# Designing a minibinder for a DUF4279 protein

The target is a DUF4279 domain-containing protein from Pseudomonadota.

Target sequence: MSYKRSASLTFRGFEVNPEVVQSMVGVDAKLLGEKGSPMKANRSNVWQKSFAKFEIEFADDFPICGMIPALLNHASGLKNLCAIRNRISPEFIEVNLVLPIRSSESQEDGFLEIDTLGELYELRATVGFSFV

Starting binder: SVIIKQNDYELLVQEKYILGELYYNVFAKYRVGDEDILAQVIISTKGNILELDINGEFTEDAAEELVSIIRGNLEKIEEELEKLKA

Predicted starting complex, target first:
Amino acid sequence: MSYKRSASLTFRGFEVNPEVVQSMVGVDAKLLGEKGSPMKANRSNVWQKSFAKFEIEFADDFPICGMIPALLNHASGLKNLCAIRNRISPEFIEVNLVLPIRSSESQEDGFLEIDTLGELYELRATVGFSFV
Amino acid sequence: SVIIKQNDYELLVQEKYILGELYYNVFAKYRVGDEDILAQVIISTKGNILELDINGEFTEDAAEELVSIIRGNLEKIEEELEKLKA
């Protein structure tokens, strides 16, 4: 099994129940964590901050420039996401791209379009890259 | 990024900053028979887990072993990552 090209949006450091954030976004989260609750997969540890993470995977040849627009649309769109941010006041918002490049000869150059950068600015999201 | 191999785990470890704090973003492969199962762990340099995304095929024992291996290698991870900054 190899890593997949994927994009994720995470709201982190808010006080509402993470399931409420999932309901406001309107799609299933990849992962939810409630501050102080045991981790389902490893109950000897507890979540230090509440978070909600939404994720989509892409084919290896999906254009990098399209990943963030597709992610935002999947997660109910920029307008709704900004409304959620205003309501829950998270400490951190991140859009992260996982890009498998270590053994791929088919990797291409990528770019983010100006409109995409504008959307990230409006959401106040940090952009992260994980080259795997 | 650096690769740590221990037991049936292969860990690809990268630095990640969240609100100015350094975390290790760990992409783990766990071998079960002839298959590899993937997990992702975001963990502080002191071993506090921020994110643990393990698909439902990991047993609780395997997840605990993964966390233990990462925690046991924090100094090695720091050292190997520092070498990349030369």

All structures and binding effects here come from computer prediction, with nothing measured at the bench.

## The binder's second and fifth strands

Problem, round 1: Binder I18 and L19 rest against target F92, with L19 also touching E91. Binder L50 meets target R12, while E51 touches L31 and forms salt bridges with R12 and K53. How does I18F/L19N/L50F/E51D change predicted affinity?

Solution: It falls, so the starting design remains the incumbent. D51 keeps the salt bridges but loses target L31, and N19 trades its packing for a hydrogen bond to the target's E91 backbone. Lost packing may contribute, though no substitution is isolated.

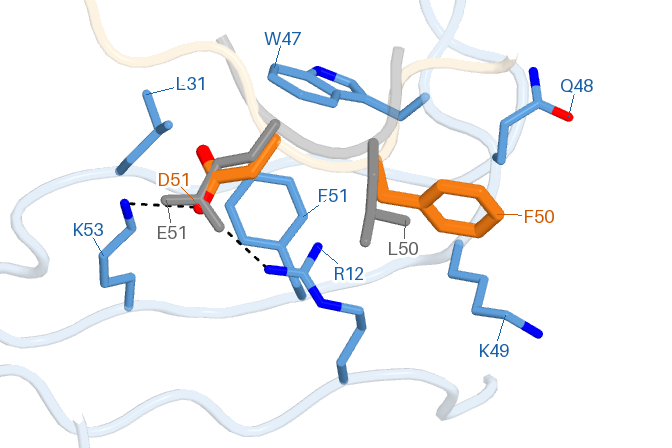
E51D and L50F near target R12, Q48 and K53, with old side chains gray, new ones orange and target residues blue. Throughout, dashed lines are the polar contacts of just the one model drawn; a bond that most other predictions lack is treated as absent in the text.

Problem, round 2: Binder K16 bonds with target E94 and N96, D36 grazes M1, I49 contacts M39 and N45, and L50 meets R12. Is K16R/D36V/I49N/L50V predicted to bind more tightly?

Solution: No, far more weakly. The model cannot place the binder with confidence, leaving no contacts to explain the loss.

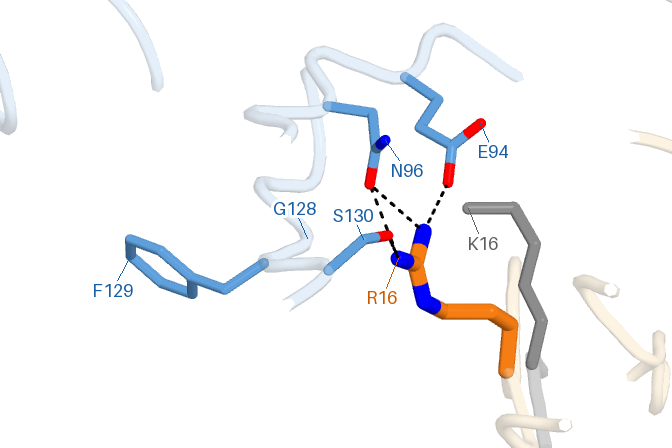
K16R beside target E94, N96 and S130.

Problem, round 3: Binder E51 pairs with target R12 and K53 and touches L31. Up, down or flat: predicted binding after E51L?

Solution: Up, and this becomes the incumbent. Leucine gives up the salt bridges and settles against target F51. Covering an aromatic ring may be worth more here than charge pairs that compete with water.

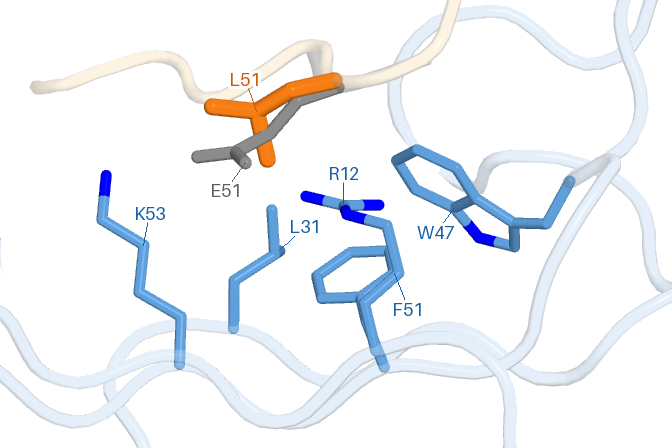
E51L among target R12, F51 and K53.

Problem, round 4: Binder L12 touches target V132, L51 meets F51, I54 meets A41, and E60 pairs with R43. What is the predicted effect of L12I/L51E/I54D/E60D?

Solution: Neutral, and the incumbent stays. E51 regains its salt bridges while touching target F51, D54 loses A41, and D60 loses R43. Gains and losses may cancel, which suggests leucine's advantage at 51 depends on context.

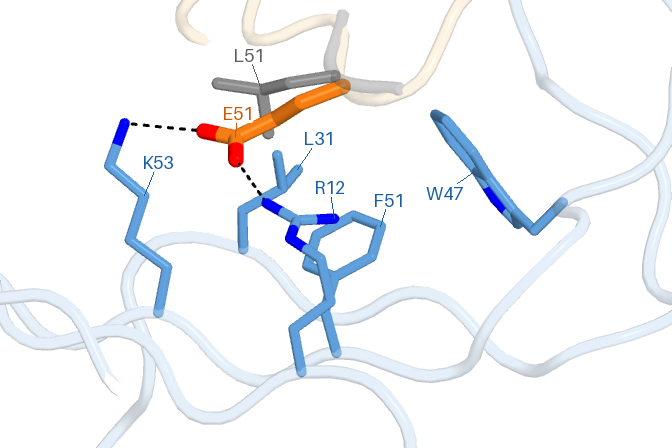
L51E among target R12, L31, F51 and K53.

Problem, round 5: Binder Y17, on the second strand, has no lasting target contact. How does Y17R change predicted affinity?

Solution: It holds steady. Arginine finds no partner either, so the position probably lies outside the interface.

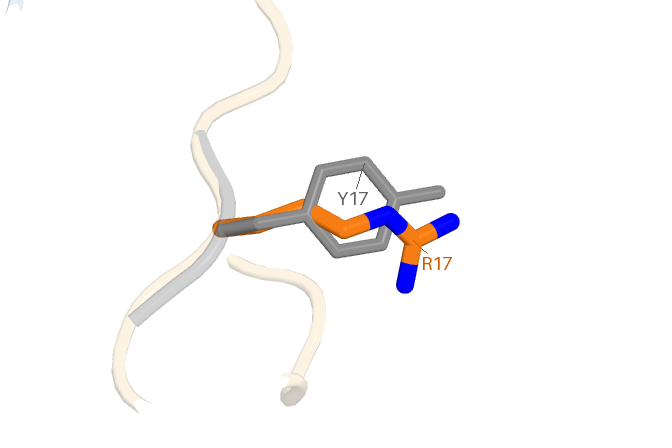
Y17R, with no target residue near enough to draw.

## The helix and central sheet

Problem, round 6: E64, on the binder's helix, hydrogen-bonds to target N42 and S44. Is E64K predicted to bind more tightly?

Solution: No, binding is essentially unchanged. Lysine only brushes target N42, suggesting that those hydrogen bonds add little.

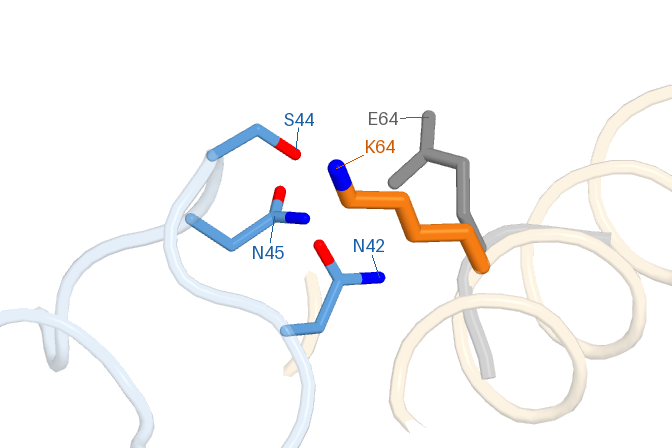
E64K beside target N42, S44 and N45.

Problem, round 7: Binder F27 nestles among target Y3, V98, S130 and V132, and N55 hydrogen-bonds to K30. Binder A63 and V67 skim the target's N42 loop. Up, down or flat: predicted binding after F27V/N55Q/A63M/V67S?

Solution: Sharply down, with no reliable placement of the binder. Valine may be too small to replace the ring in that largely hydrophobic patch, but the other substitutions could also be responsible.

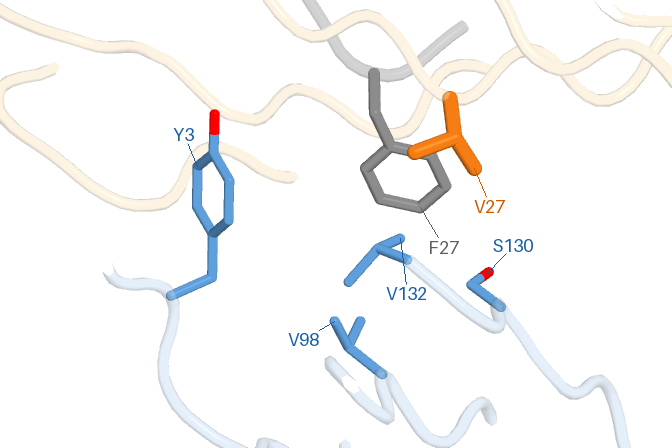
F27V against target Y3, V98, S130 and V132.

Problem, round 8: Binder L52, on the fifth strand, lies against target M39 and A41. What is the predicted effect of L52R?

Solution: Strongly unfavourable. Arginine makes only glancing contacts, and binder I54 loses target A41 too. A long, charged side chain probably cannot settle against this nonpolar stretch of loop.

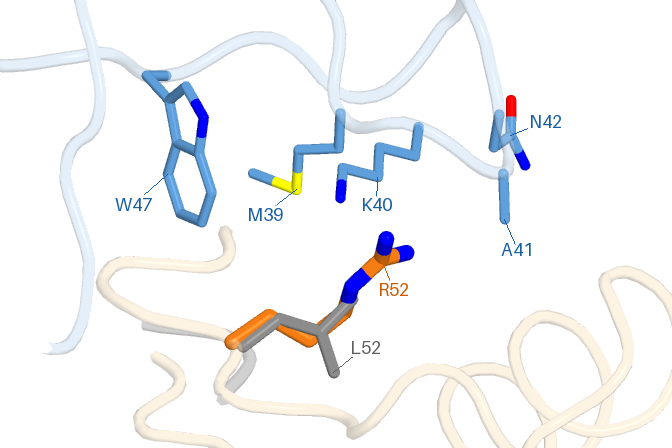
L52R near target M39, A41 and W47.

Problem, round 9: Binder L51 leans on target F51. How does L51A change predicted affinity?

Solution: It falls steeply. Alanine loses the ring and merely grazes target R12 and W47. It offers neither leucine's bulk nor glutamate's salt bridges, so the site probably needs a side chain with some reach.

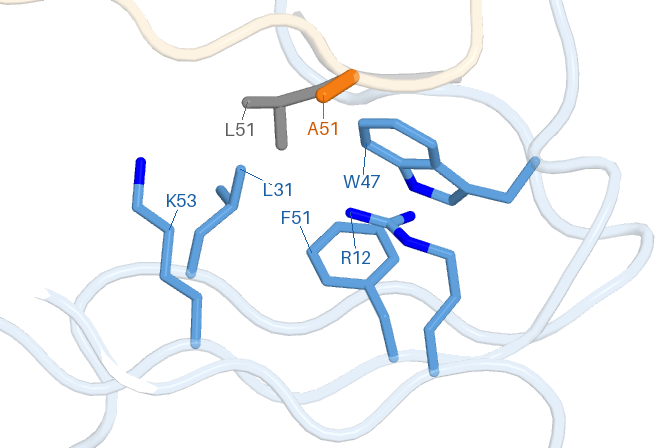
L51A among target R12, W47 and F51.

## Loops and edges

Problem, round 10: L19, in a binder loop, touches target F92. Is L19Y predicted to bind more tightly?

Solution: No, binding is weaker. Tyrosine keeps target F92 and adds a hydrogen bond to the E91 backbone, so the contacts do not explain the drop. N19 made such a bond in round 1, also in a weaker design.

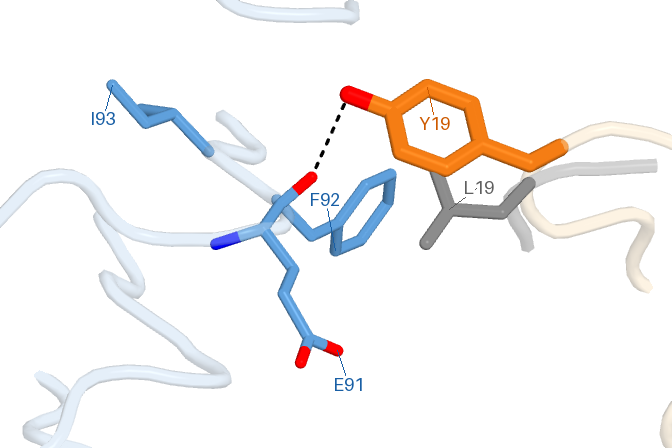
L19Y beside target E91 and F92.

Problem, round 11: Binder Q14 hydrogen-bonds to the backbone of target F131, and A39 grazes Y3. Binder Y9 and N48 have no stable partners. Up, down or flat: predicted binding after Y9F/Q14N/A39G/N48E?

Solution: Up, and all four carry forward. E48 now rests against target Q48, while N14 loses the hydrogen bond, G39 still grazes Y3 and F9 stays clear. The new contact may help, but credit cannot be assigned.

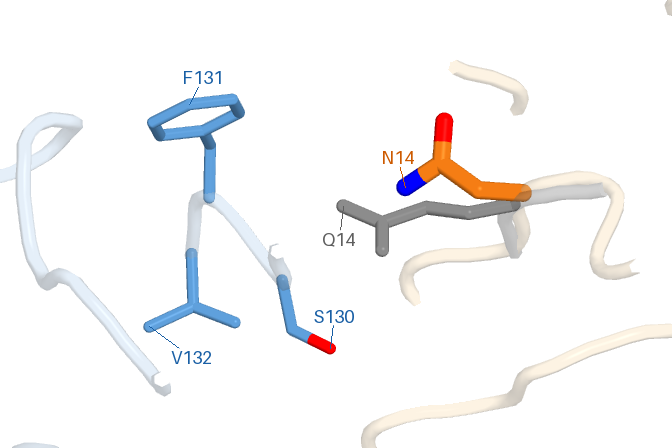
Q14N near target S130, F131 and V132.

Problem, round 12: Binder Y30, G56 and G72 sit in a strand, a loop and the helix, none in steady contact with the target. What is the predicted effect of Y30H/G56D/G72S?

Solution: Favourable, giving a new incumbent. The replacements make no steady contact either, so any explanation, such as a subtle change in the binder's fold, is a guess.

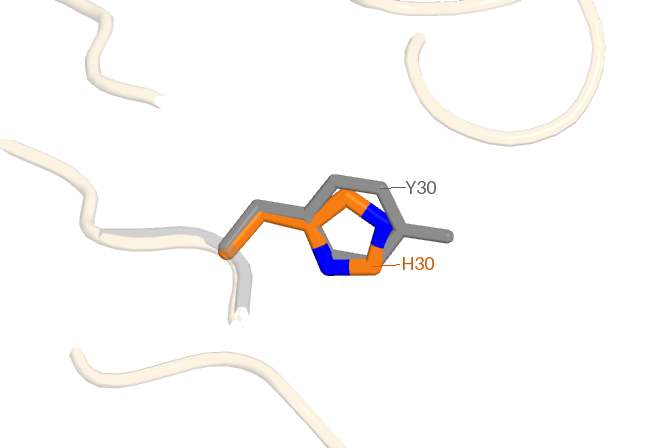
Y30H, with no target residue within drawing range.

Problem, round 13: Binder E60, on the helix, forms a salt bridge with target R43 and hydrogen-bonds to its backbone. How does E60Q change predicted affinity?

Solution: It holds steady, and E60 stays. Glutamine hydrogen-bonds to the backbone of target K40, A41 and R43, perhaps making up for the lost charge pair.

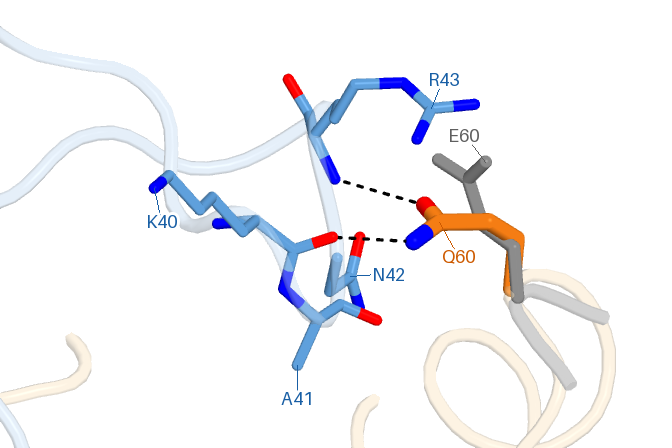
E60Q along target K40, A41, N42 and R43.

## Around the target's N-terminus

Problem, round 14: Binder L38 lies along target M1, S2 and Y3, and I49 meets M39 and N45. Binder L50 touches target R12 and makes a backbone hydrogen bond with it. Is L38F/I49T/L50Q predicted to bind more tightly?

Solution: No, much more weakly. F38 keeps its partners, but T49 loses target N45 and Q50 retains only the backbone bond. Binder A28, K29 and G39 all lose their hold on target Y3. Either region could account for the drop.

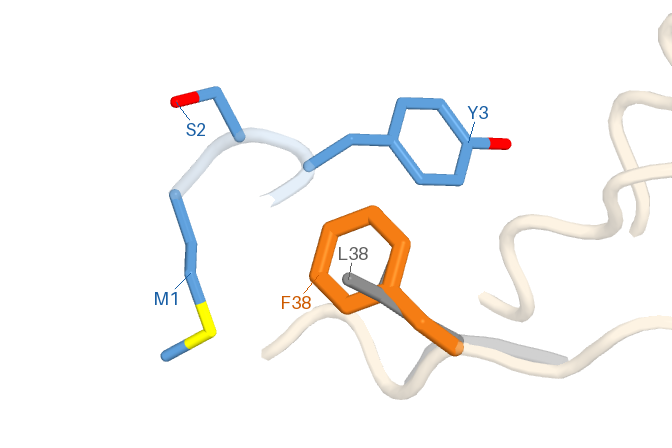
L38F beside target M1, S2 and Y3.

Problem, round 15: In the incumbent, G39 on the binder's fourth strand makes a backbone hydrogen bond with target Y3. Up, down or flat: predicted binding after G39K?

Solution: Down. The bond disappears and lysine finds no lasting partner. A long side chain may crowd the approach of target Y3.

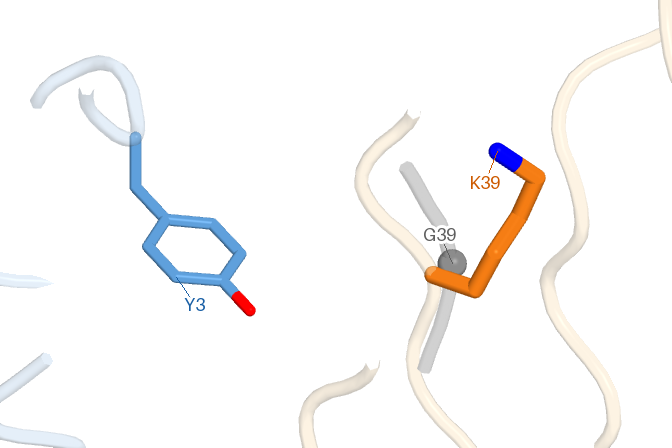
G39K next to target Y3.

Problem, round 16: Binder A28 makes a backbone hydrogen bond with target Y3, K29 rests against Y3, D36 skims M1, and E64 bonds to N42 and S44. What is the predicted effect of A28Q/K29E/D36A/E64Q?

Solution: Unfavourable. Q28 and Q64 keep their bonds and A36 still skims target M1, but E29 loses Y3. That makes K29E a suspect, though it is not tested alone.

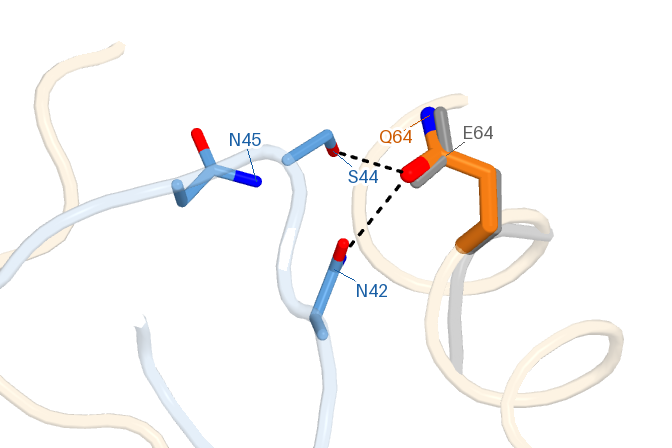
E64Q beside target N42, S44 and N45.

Problem, round 17: Binder G39 meets target Y3 through its backbone. How does G39V change predicted affinity?

Solution: It falls. The hydrogen bond survives, but binder K29 loses target Y3. Together with G39K, this suggests that bulk at 39 disturbs the local fit even when the bond remains.

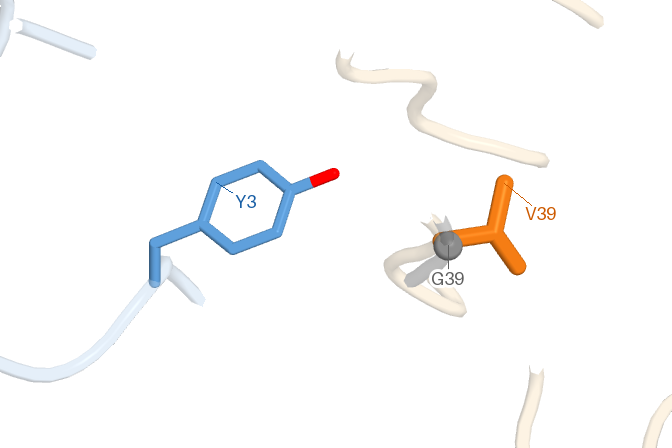
G39V next to target Y3.

## Across the sheet to the fifth strand

Problem, round 18: Binder L38 contacts target M1, S2 and Y3, L50 meets R12, L51 meets F51, and E60 pairs with R43. Is L38I/L50F/L51I/E60H predicted to bind more tightly?

Solution: No, binding is weaker. F50 and I51 keep their partners, but I38 loses target S2 and H60 loses R43. The backbone bond to target Y3 from binder G39 also goes, while one from F27 appears. Several small misfits may add up.

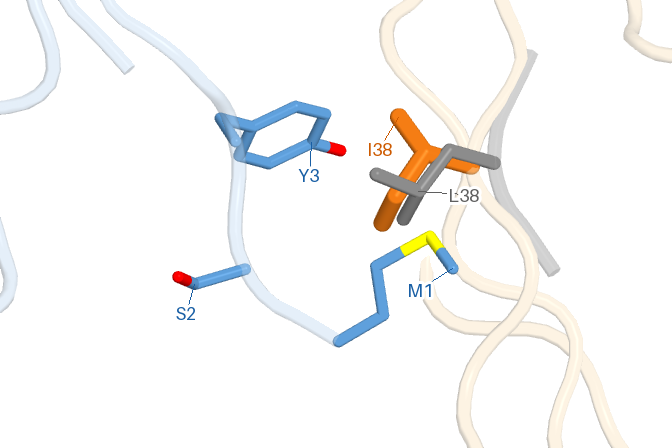
L38I beside target M1, S2 and Y3.

Problem, round 19: Binder D53 forms salt bridges with target K30 and K53 and touches L31, but sits near the like-charged E55. Up, down or flat: predicted binding after D53Y?

Solution: Down. Tyrosine contacts all these target residues and hydrogen-bonds to E55, but cannot form salt bridges. Pairing with the lysines apparently outweighs the nearby repulsion.

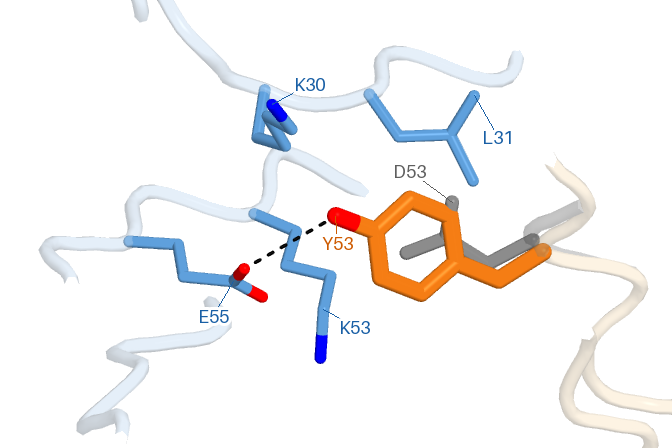
D53Y among target K30, L31, K53 and E55.

## What this target wants

The best design is the round 12 incumbent, predicted to bind far better than the start. It combines E51L, Y9F/Q14N/A39G/N48E and Y30H/G56D/G72S.

Final binder: SVIIKQNDFELLVNEKYILGELYYNVFAKHRVGDEDILGQVIISTKGEILLLDINDEFTEDAAEELVSIIRSNLEKIEEELEKLKA

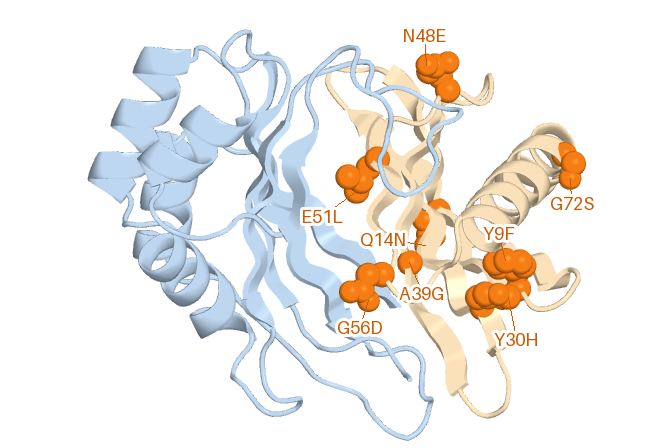
The whole final complex, with the target pale blue, the binder pale orange and side chains that differ from the start as orange spheres.

The clearest preferences lie on the binder's fifth strand. The predictions favor leucine at 51 against target F51, leucine at 52 against M39 and A41, and aspartate at 53 by the target's lysines. They also favor glycine at 39 beside target Y3 and leucine at 19 against F92.

Binder K16, F27, K29, L38, I49 and L50 look worth keeping, though they are only changed in groups. K16 supplies a positive charge for target E94, while the rest provide packing surface. Charge seems optional at binder positions 60 and 64, and position 17 tolerates arginine.

The predictions argue against shrinking binder 51 to alanine, putting arginine at 52, adding bulk at 39, or placing tyrosine at 19 or 53, even when that tyrosine brings a new hydrogen bond.